The target is an acyl-CoA thioesterase from Cellvibrionaceae, possibly a single domain of it: MSIDIITPRFCETDALGHINNVSYAAWLEQGRTGFFTRNAPHKHSPLMLVKLEINYRHESFHGTDVEVHTHLTKLGNSTFTLAQTIFQKQVVVVEAISVLVRFDSQNKRSLPFDDVSRAHWSALLK

The starting design is an 84-residue minibinder: SVRVIIEFNIDKDGKAYIKIKAKDYPELVNRFVIKEAKRRGFEYEELPDGWIEVRSPKDADLSAFMSFVSLSFLAEVAAAARRS

This is the structural model for those sequences.
């Protein structure tokens, strides 16, 4: 489980003080970045987001920090599946499932896990 | 709550596009997706099973779709659904 704490900025709110949707996408991205930064080896392949399932549950507001929780739920041949949840004051605001593909940018192809990489990431499955 | 699936793709010409499907309130969500596409000058196509394909008219990477596929239209849909 990776946790990223984010302080919403006033510029991220609408005229009524509600957080706009662009901020949620950015916060989910910060959570994914944090997860990989904490757990990836020094050298790792580029990743491309290929699927996002979002469930909008509640509004959130300026003035209280949010927490983005991110964990690994599945490894495919070349893919990570992450479960992400955004909380504010212990209320679930957003739930998301993010699928990212390991990418070989030189050959424009997905990059299958080798045995070492698969073993490393499999230890983080929840 | 309103559940939405977004798939991010690169076509054979290297151009980015997305496919969006609402699992909840599909007619309402699709109306807002189309309205936003028109507002942004993006092209769209309705596909079987409630999918909408959205393309930028210029050579754009996937980041061009973040504000388009942001949760702002989902918040509008959720508010509209509550009024029923």
């Amino acid at each position: 489980m990776s946790i990223d704490i984010i302080t919403p900025r006033f510029c991220e709110t609408d005229a009524l003080g509600h957080i706009n949707n662009v901020s949620y996408a950015a916060w989910l991205e910060q959570g994914r970045t944090g997860f990989f930064t904490r757990n990836a080896p020094h050298k790792h392949s580029p990743l491309m987001l290929v699927k996002l399932e979002i469930n909008y549950r509640h509004e959130s507001f300026h003035g209280t920090d949010v927490e983005v929780h991110t964990h690994l739920t599945k490894l495919g041949n070349s893919t990570f599946t992450l479960a992400q949840t955004i909380f504010q004051k212990q209320v679930v605001v957003v739930e998301a499932i993010s699928v990212l593909v390991r990418f070989d940018s030189q050959n424009k192809r997905s990059l299958p896990f080798d045995d070492v990489s698969r073993a490393h990431w499999s230890a983080l499955l929840k | 709550s309103v559940r939405v699936i977004i798939e991010f793709n690169i076509d054979k010409d290297g151009k980015a596009y997305i496919k969006i499907k609402a699992k909840d309130y599909p007619e309402l969500v699709n109306r807002f997706v189309i309205k936003e596409a028109k507002r942004r000058g993006f092209e769209y196509e309705e596909l079987p099973d409630g999918w909408i394909e959205v393309r930028s008219p210029k050579d754009a990477d996937l980041s061009a779709f973040m504000s388009f596929v942001s949760l702002s239209f989902l918040a509008e849909v959720a508010a509209a659904a509550r009024r029923s």

The site comprises a target strand from M48 to Y56, helical residues N21, V22, Y24, A25 and A26, and loop residues N20, R57 and E59. The binder's first strand lies alongside the target strand, with V2, V4, I6 and F8 forming backbone hydrogen bonds to target Y56, I54, L52 and V50, respectively. Binder S70 and L71 meet target N21, while A75 and A78, in the third helix, rest against target Y56. All structures and effects described here come from a prediction model, and no binding was measured.

The first step combines V2A and E7K, and computed binding goes down sharply. Both positions lie in the binder's first strand, where V2 pairs with target Y56 and E7 only grazes target V50 and K51. The variant cannot be placed on the target with confidence, so neither its contacts nor the responsible substitution can be identified.

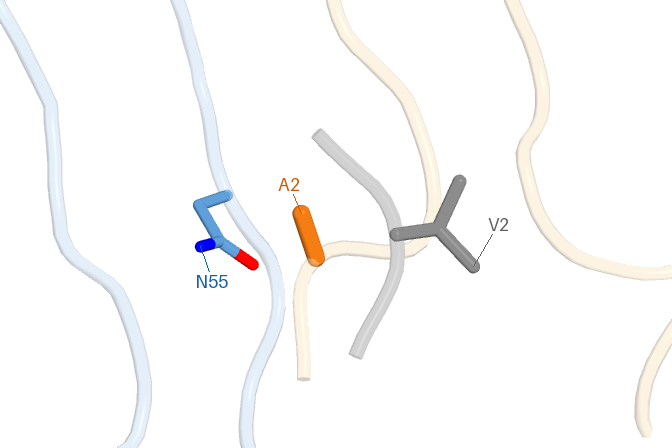
V2A is shown near target N55, with the old side chain in gray, the new one in orange and target residues in blue. In every panel, a dashed line is a polar contact in that particular model; the text counts only contacts that most of the models share.

Next, A78L is predicted to improve binding. The alanine in the third helix rests against target Y56, whereas the larger leucine lightly brushes target Y56, R57 and H58. Binder V69 also gains a contact with target A25. Since the leucine's own contacts are faint, the benefit may come from a small adjustment in how the helices sit. This variant becomes the best design so far.

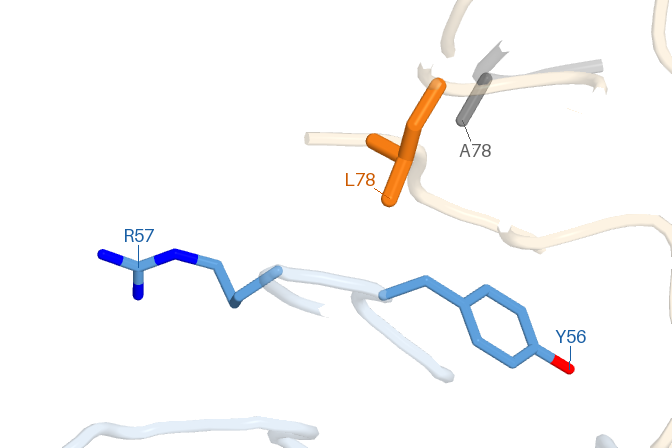
A78L is shown with target Y56 and R57.

D24E is predicted to impair binding. It lengthens an acidic side chain in a binder loop, and neither version makes a lasting contact with the target. The contacts do not explain the loss, and D24 is kept.

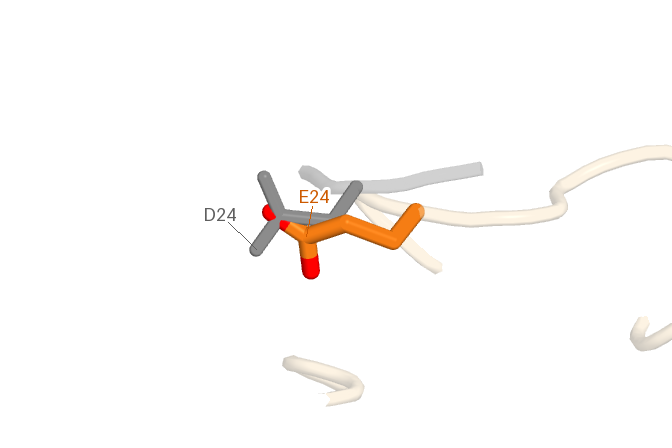
D24E is shown with no target residue near enough to draw.

With L71M, the binder is predicted to bind more weakly. In the best design so far, L71 of the third helix has no persistent target contact, and methionine merely skims target N21. Binder I10 gains target M48 and binder L74 gains target N21, but binder V69 loses target A25. The flexible methionine may seat the helices less well than the branched leucine.

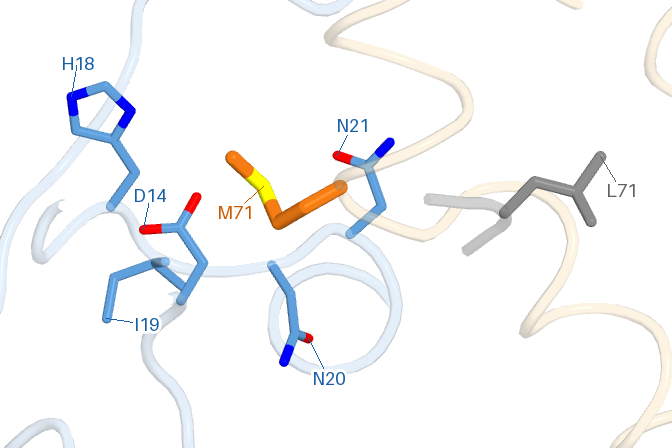
L71M is shown with target D14 and H18 to N21, the old binder overlaid on the new pose.

Computed binding falls steeply when L71A is combined with S72N. Neither new residue holds a target contact, and the faint touch of S72 on target N20 and N21 disappears. The binder moves: its R3 trades target N55 for a salt bridge with target E53, E7 replaces I5 against target K51, and F8 leaves target L49. Substitutions in the helix thus appear able to disturb the strand.

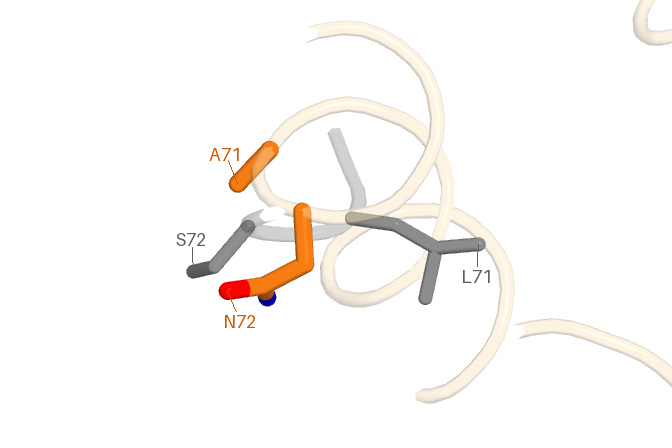
L71A and S72N are shown with the old binder overlaid on the new pose and no target residue in range.

The pair V69K and L71H is predicted to impair binding. V69, in the second helix, lies against target A25 and L52. Lysine loses both contacts, histidine makes no lasting one, and the binder is displaced. A charged side chain plausibly suits this nonpolar patch poorly, although the change at position 71 may contribute too.

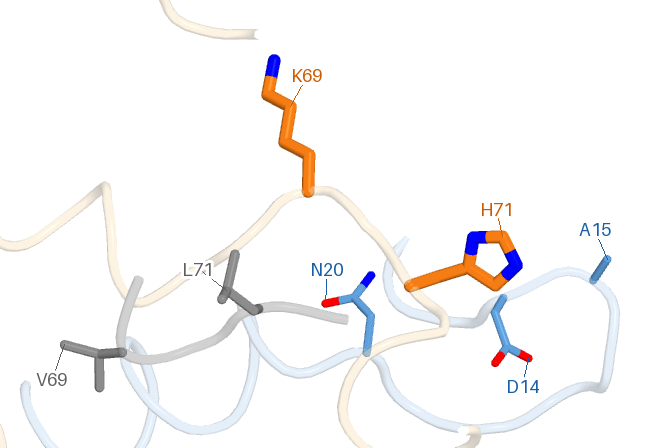
V69K and L71H are shown with target D14, A15 and N20, the old binder overlaid on the new pose.

A design carrying F8H and L74K is predicted to bind much more weakly. Histidine keeps the backbone bond and side-chain contact with target V50 but loses target L49. In the third helix, L74 lies against target Y56, whereas lysine only grazes target N21. Binder V69 also loses target A25, while binder E7 gains target K51 and binder K23 forms a salt bridge with target E53. Both substitutions give up hydrophobic contact, and either could account for the drop.

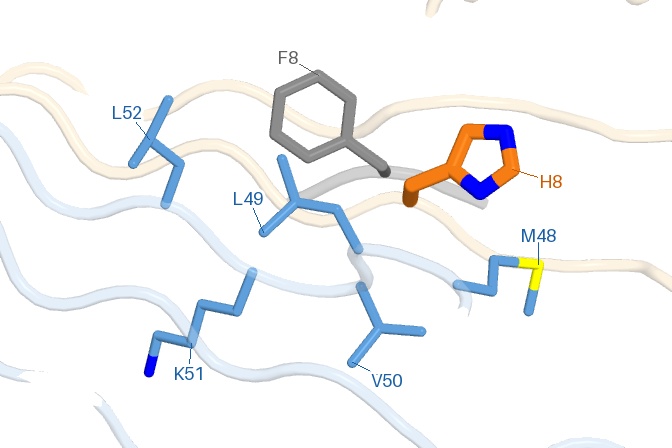
F8H is shown beside target M48 to L52.

A79R leaves computed binding essentially unchanged. The alanine, in the third helix, makes no regular target contact. Arginine reaches far enough to form salt bridges with target D14 and E59 and a hydrogen bond with target H18. The cost of stripping water from these groups and ordering a long side chain may cancel the gain. A79 stays.

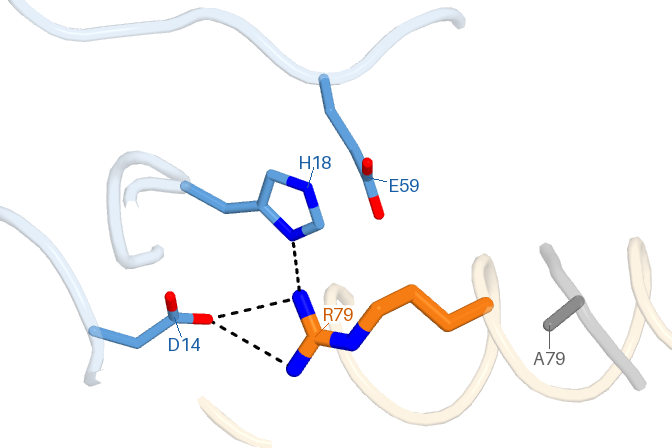
A79R is shown with target D14, H18 and E59.

Together, V2D and F73N are predicted to impair binding severely. Aspartate preserves the backbone pairing with target Y56 and adds a backbone hydrogen bond to target N55, and binder R3 gains a salt bridge with target E53. However, binder S1 loses target R57 and binder V69 loses target A25. Position 73 has no lasting target contact with either side chain, so any harm there probably acts through the binder's own fold.

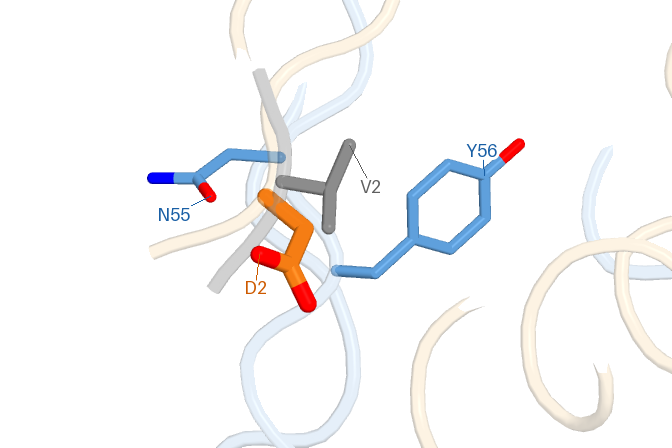
V2D is shown with target N55 and Y56.

Computed binding also drops greatly with I6E and L74I, and the model finds no reliable placement for the binder. Previously, I6 pairs with target L52 and L74 contacts target Y56. A charge beside the nonpolar L52 may be costly, and beta-branched isoleucine favors helices less than leucine does, but the two effects cannot be separated.

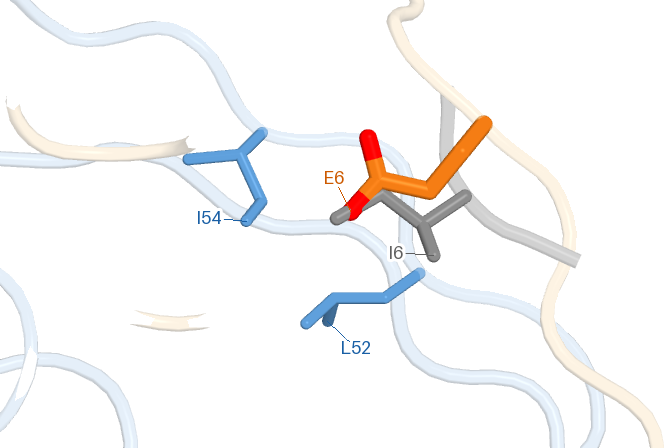
I6E is shown with target L52 and I54, the variant overlaid on the earlier design's pose.

The step combining V4I and S70N is predicted to improve binding. Isoleucine retains the backbone bond to target I54, and with one more carbon it reaches target Y56. In the loop before the third helix, serine's hydrogen bond to the backbone of target V22 gives way to asparagine nestling against target V22 and A25. Binder I10 also gains target M48. Both substitutions join A78L in the best design so far.

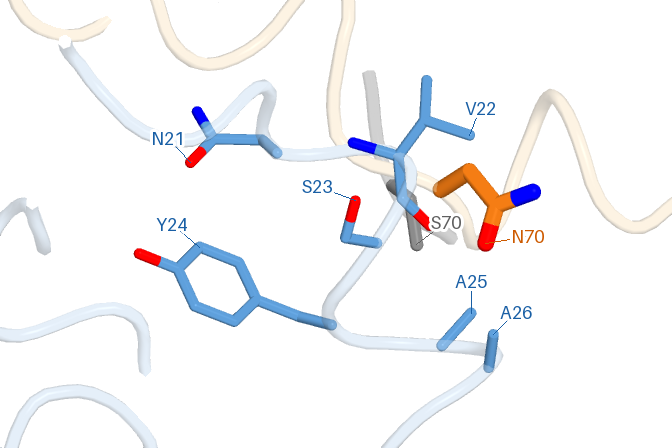
S70N is shown with target N21 to A26.

With the reversion N70S, computed binding goes down. Serine touches target N21 and V22 instead of V22 and A25, while binder F8 loses target K51 and binder I10 loses target M48. Because I4 is still present, this step isolates a contribution from N70, which probably fits the target helix more fully than the smaller serine. Asparagine is retained.

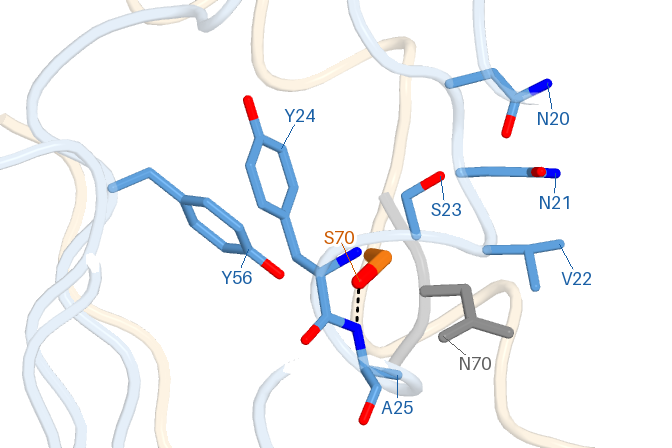
N70S is shown with target N20 to A25 and Y56.

A79R, tried again in the new background, is predicted to bind about as tightly as the best design so far. Arginine forms a salt bridge with target E59 where alanine has no regular contact. Again the extra charge pair brings no evident benefit, and it is not adopted.

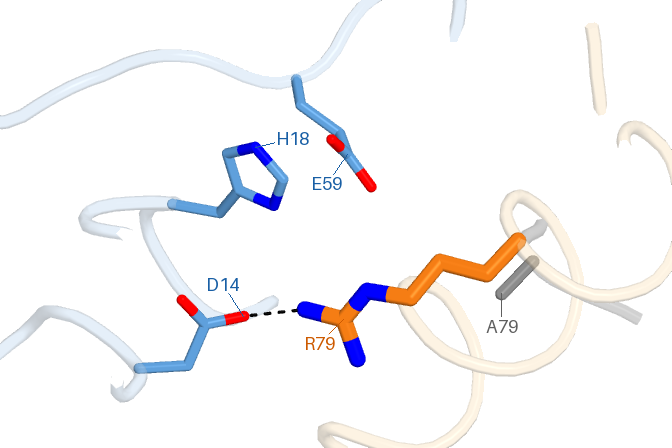
A79R is shown with target D14, H18 and E59.

I6K with R82H is predicted to weaken binding greatly. Lysine loses the backbone pairing with target L52, and histidine, shorter than arginine and mostly uncharged, loses the salt bridge from the third helix to target E59. The binder shifts, and its F8 comes away from target L49 and V50. The strand pairing partly unzips, which points toward position 6, though R82H may share the responsibility.

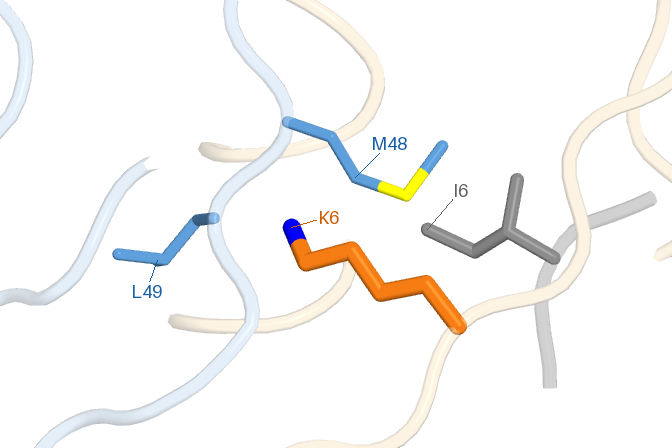
I6K is shown with target M48 and L49, the old binder overlaid on the new pose.

The substitution N70P is predicted to impair binding. Asparagine's contacts with target V22 and A25 vanish, and proline makes no lasting replacement. Its ring restricts the backbone and may keep the loop from settling against the target helix.

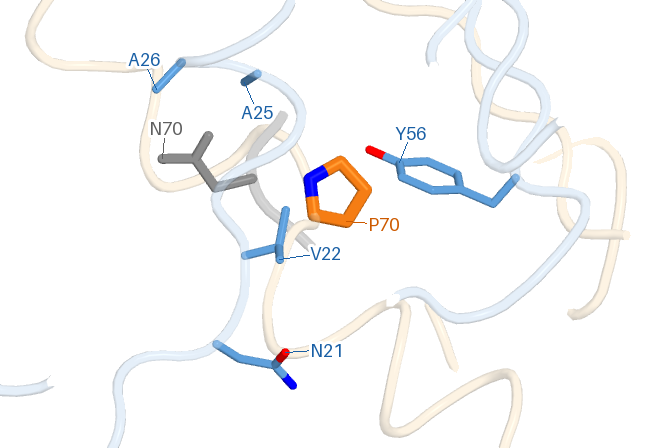
N70P is shown with target N21, V22, A25, A26 and Y56.

F8E makes computed binding go down sharply. Phenylalanine spreads across target L49, V50, K51 and L52, whereas glutamate retains only the backbone bond to V50. Contact between binder E7 and target K51, and a salt bridge between binder K23 and target E53, appear but do not compensate. As with F8H, the backbone bond survives, which suggests that the large hydrophobic ring itself matters.

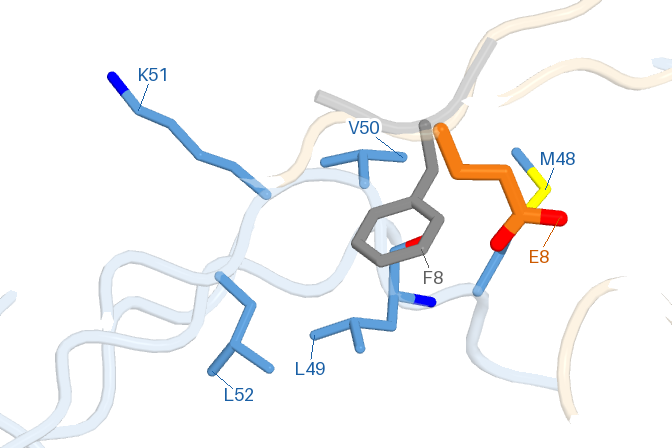
F8E is shown beside target M48 to L52.

The best design overall carries V4I, S70N and A78L. It has a confidently modelled interface and is predicted to bind much more tightly than the starting design: SVRIIIEFNIDKDGKAYIKIKAKDYPELVNRFVIKEAKRRGFEYEELPDGWIEVRSPKDADLSAFMSFVNLSFLAEVLAAARRS

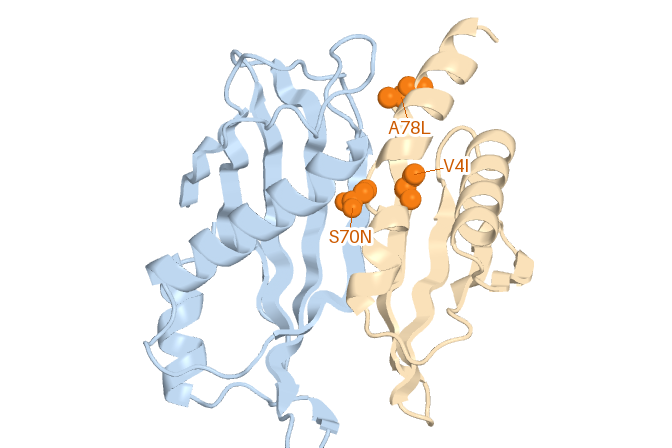
The final complex is shown with the target in pale blue, the binder in pale orange and the side chains that differ from the start as orange spheres.

The predictions favor a binder that pairs its strand with target V50 to Y56 and backs that pairing with hydrophobic side chains. The best design has V2, I4 and I6 along this strand, with I4 reaching target Y56, and the aromatic F8 covering target L49 to L52. Its helices supply nonpolar V69 against target A25 and L52, and L74 against target N21 and Y56. Asparagine is preferred to serine or proline at binder position 70, beside target V22 and A25. Leucine is preferred at position 78, and also at 71, where it now touches target Y24.

The predictions disfavor a charge at binder position 8. Charges at 2, 6, 69 and 74 also look best avoided, although each was tested only alongside another substitution. Binder R82 pairs with target E59, but adding another salt bridge from position 79 brings no computed gain. For this target, preserving the strand pairing and nonpolar fit appears to matter more than adding charge pairs.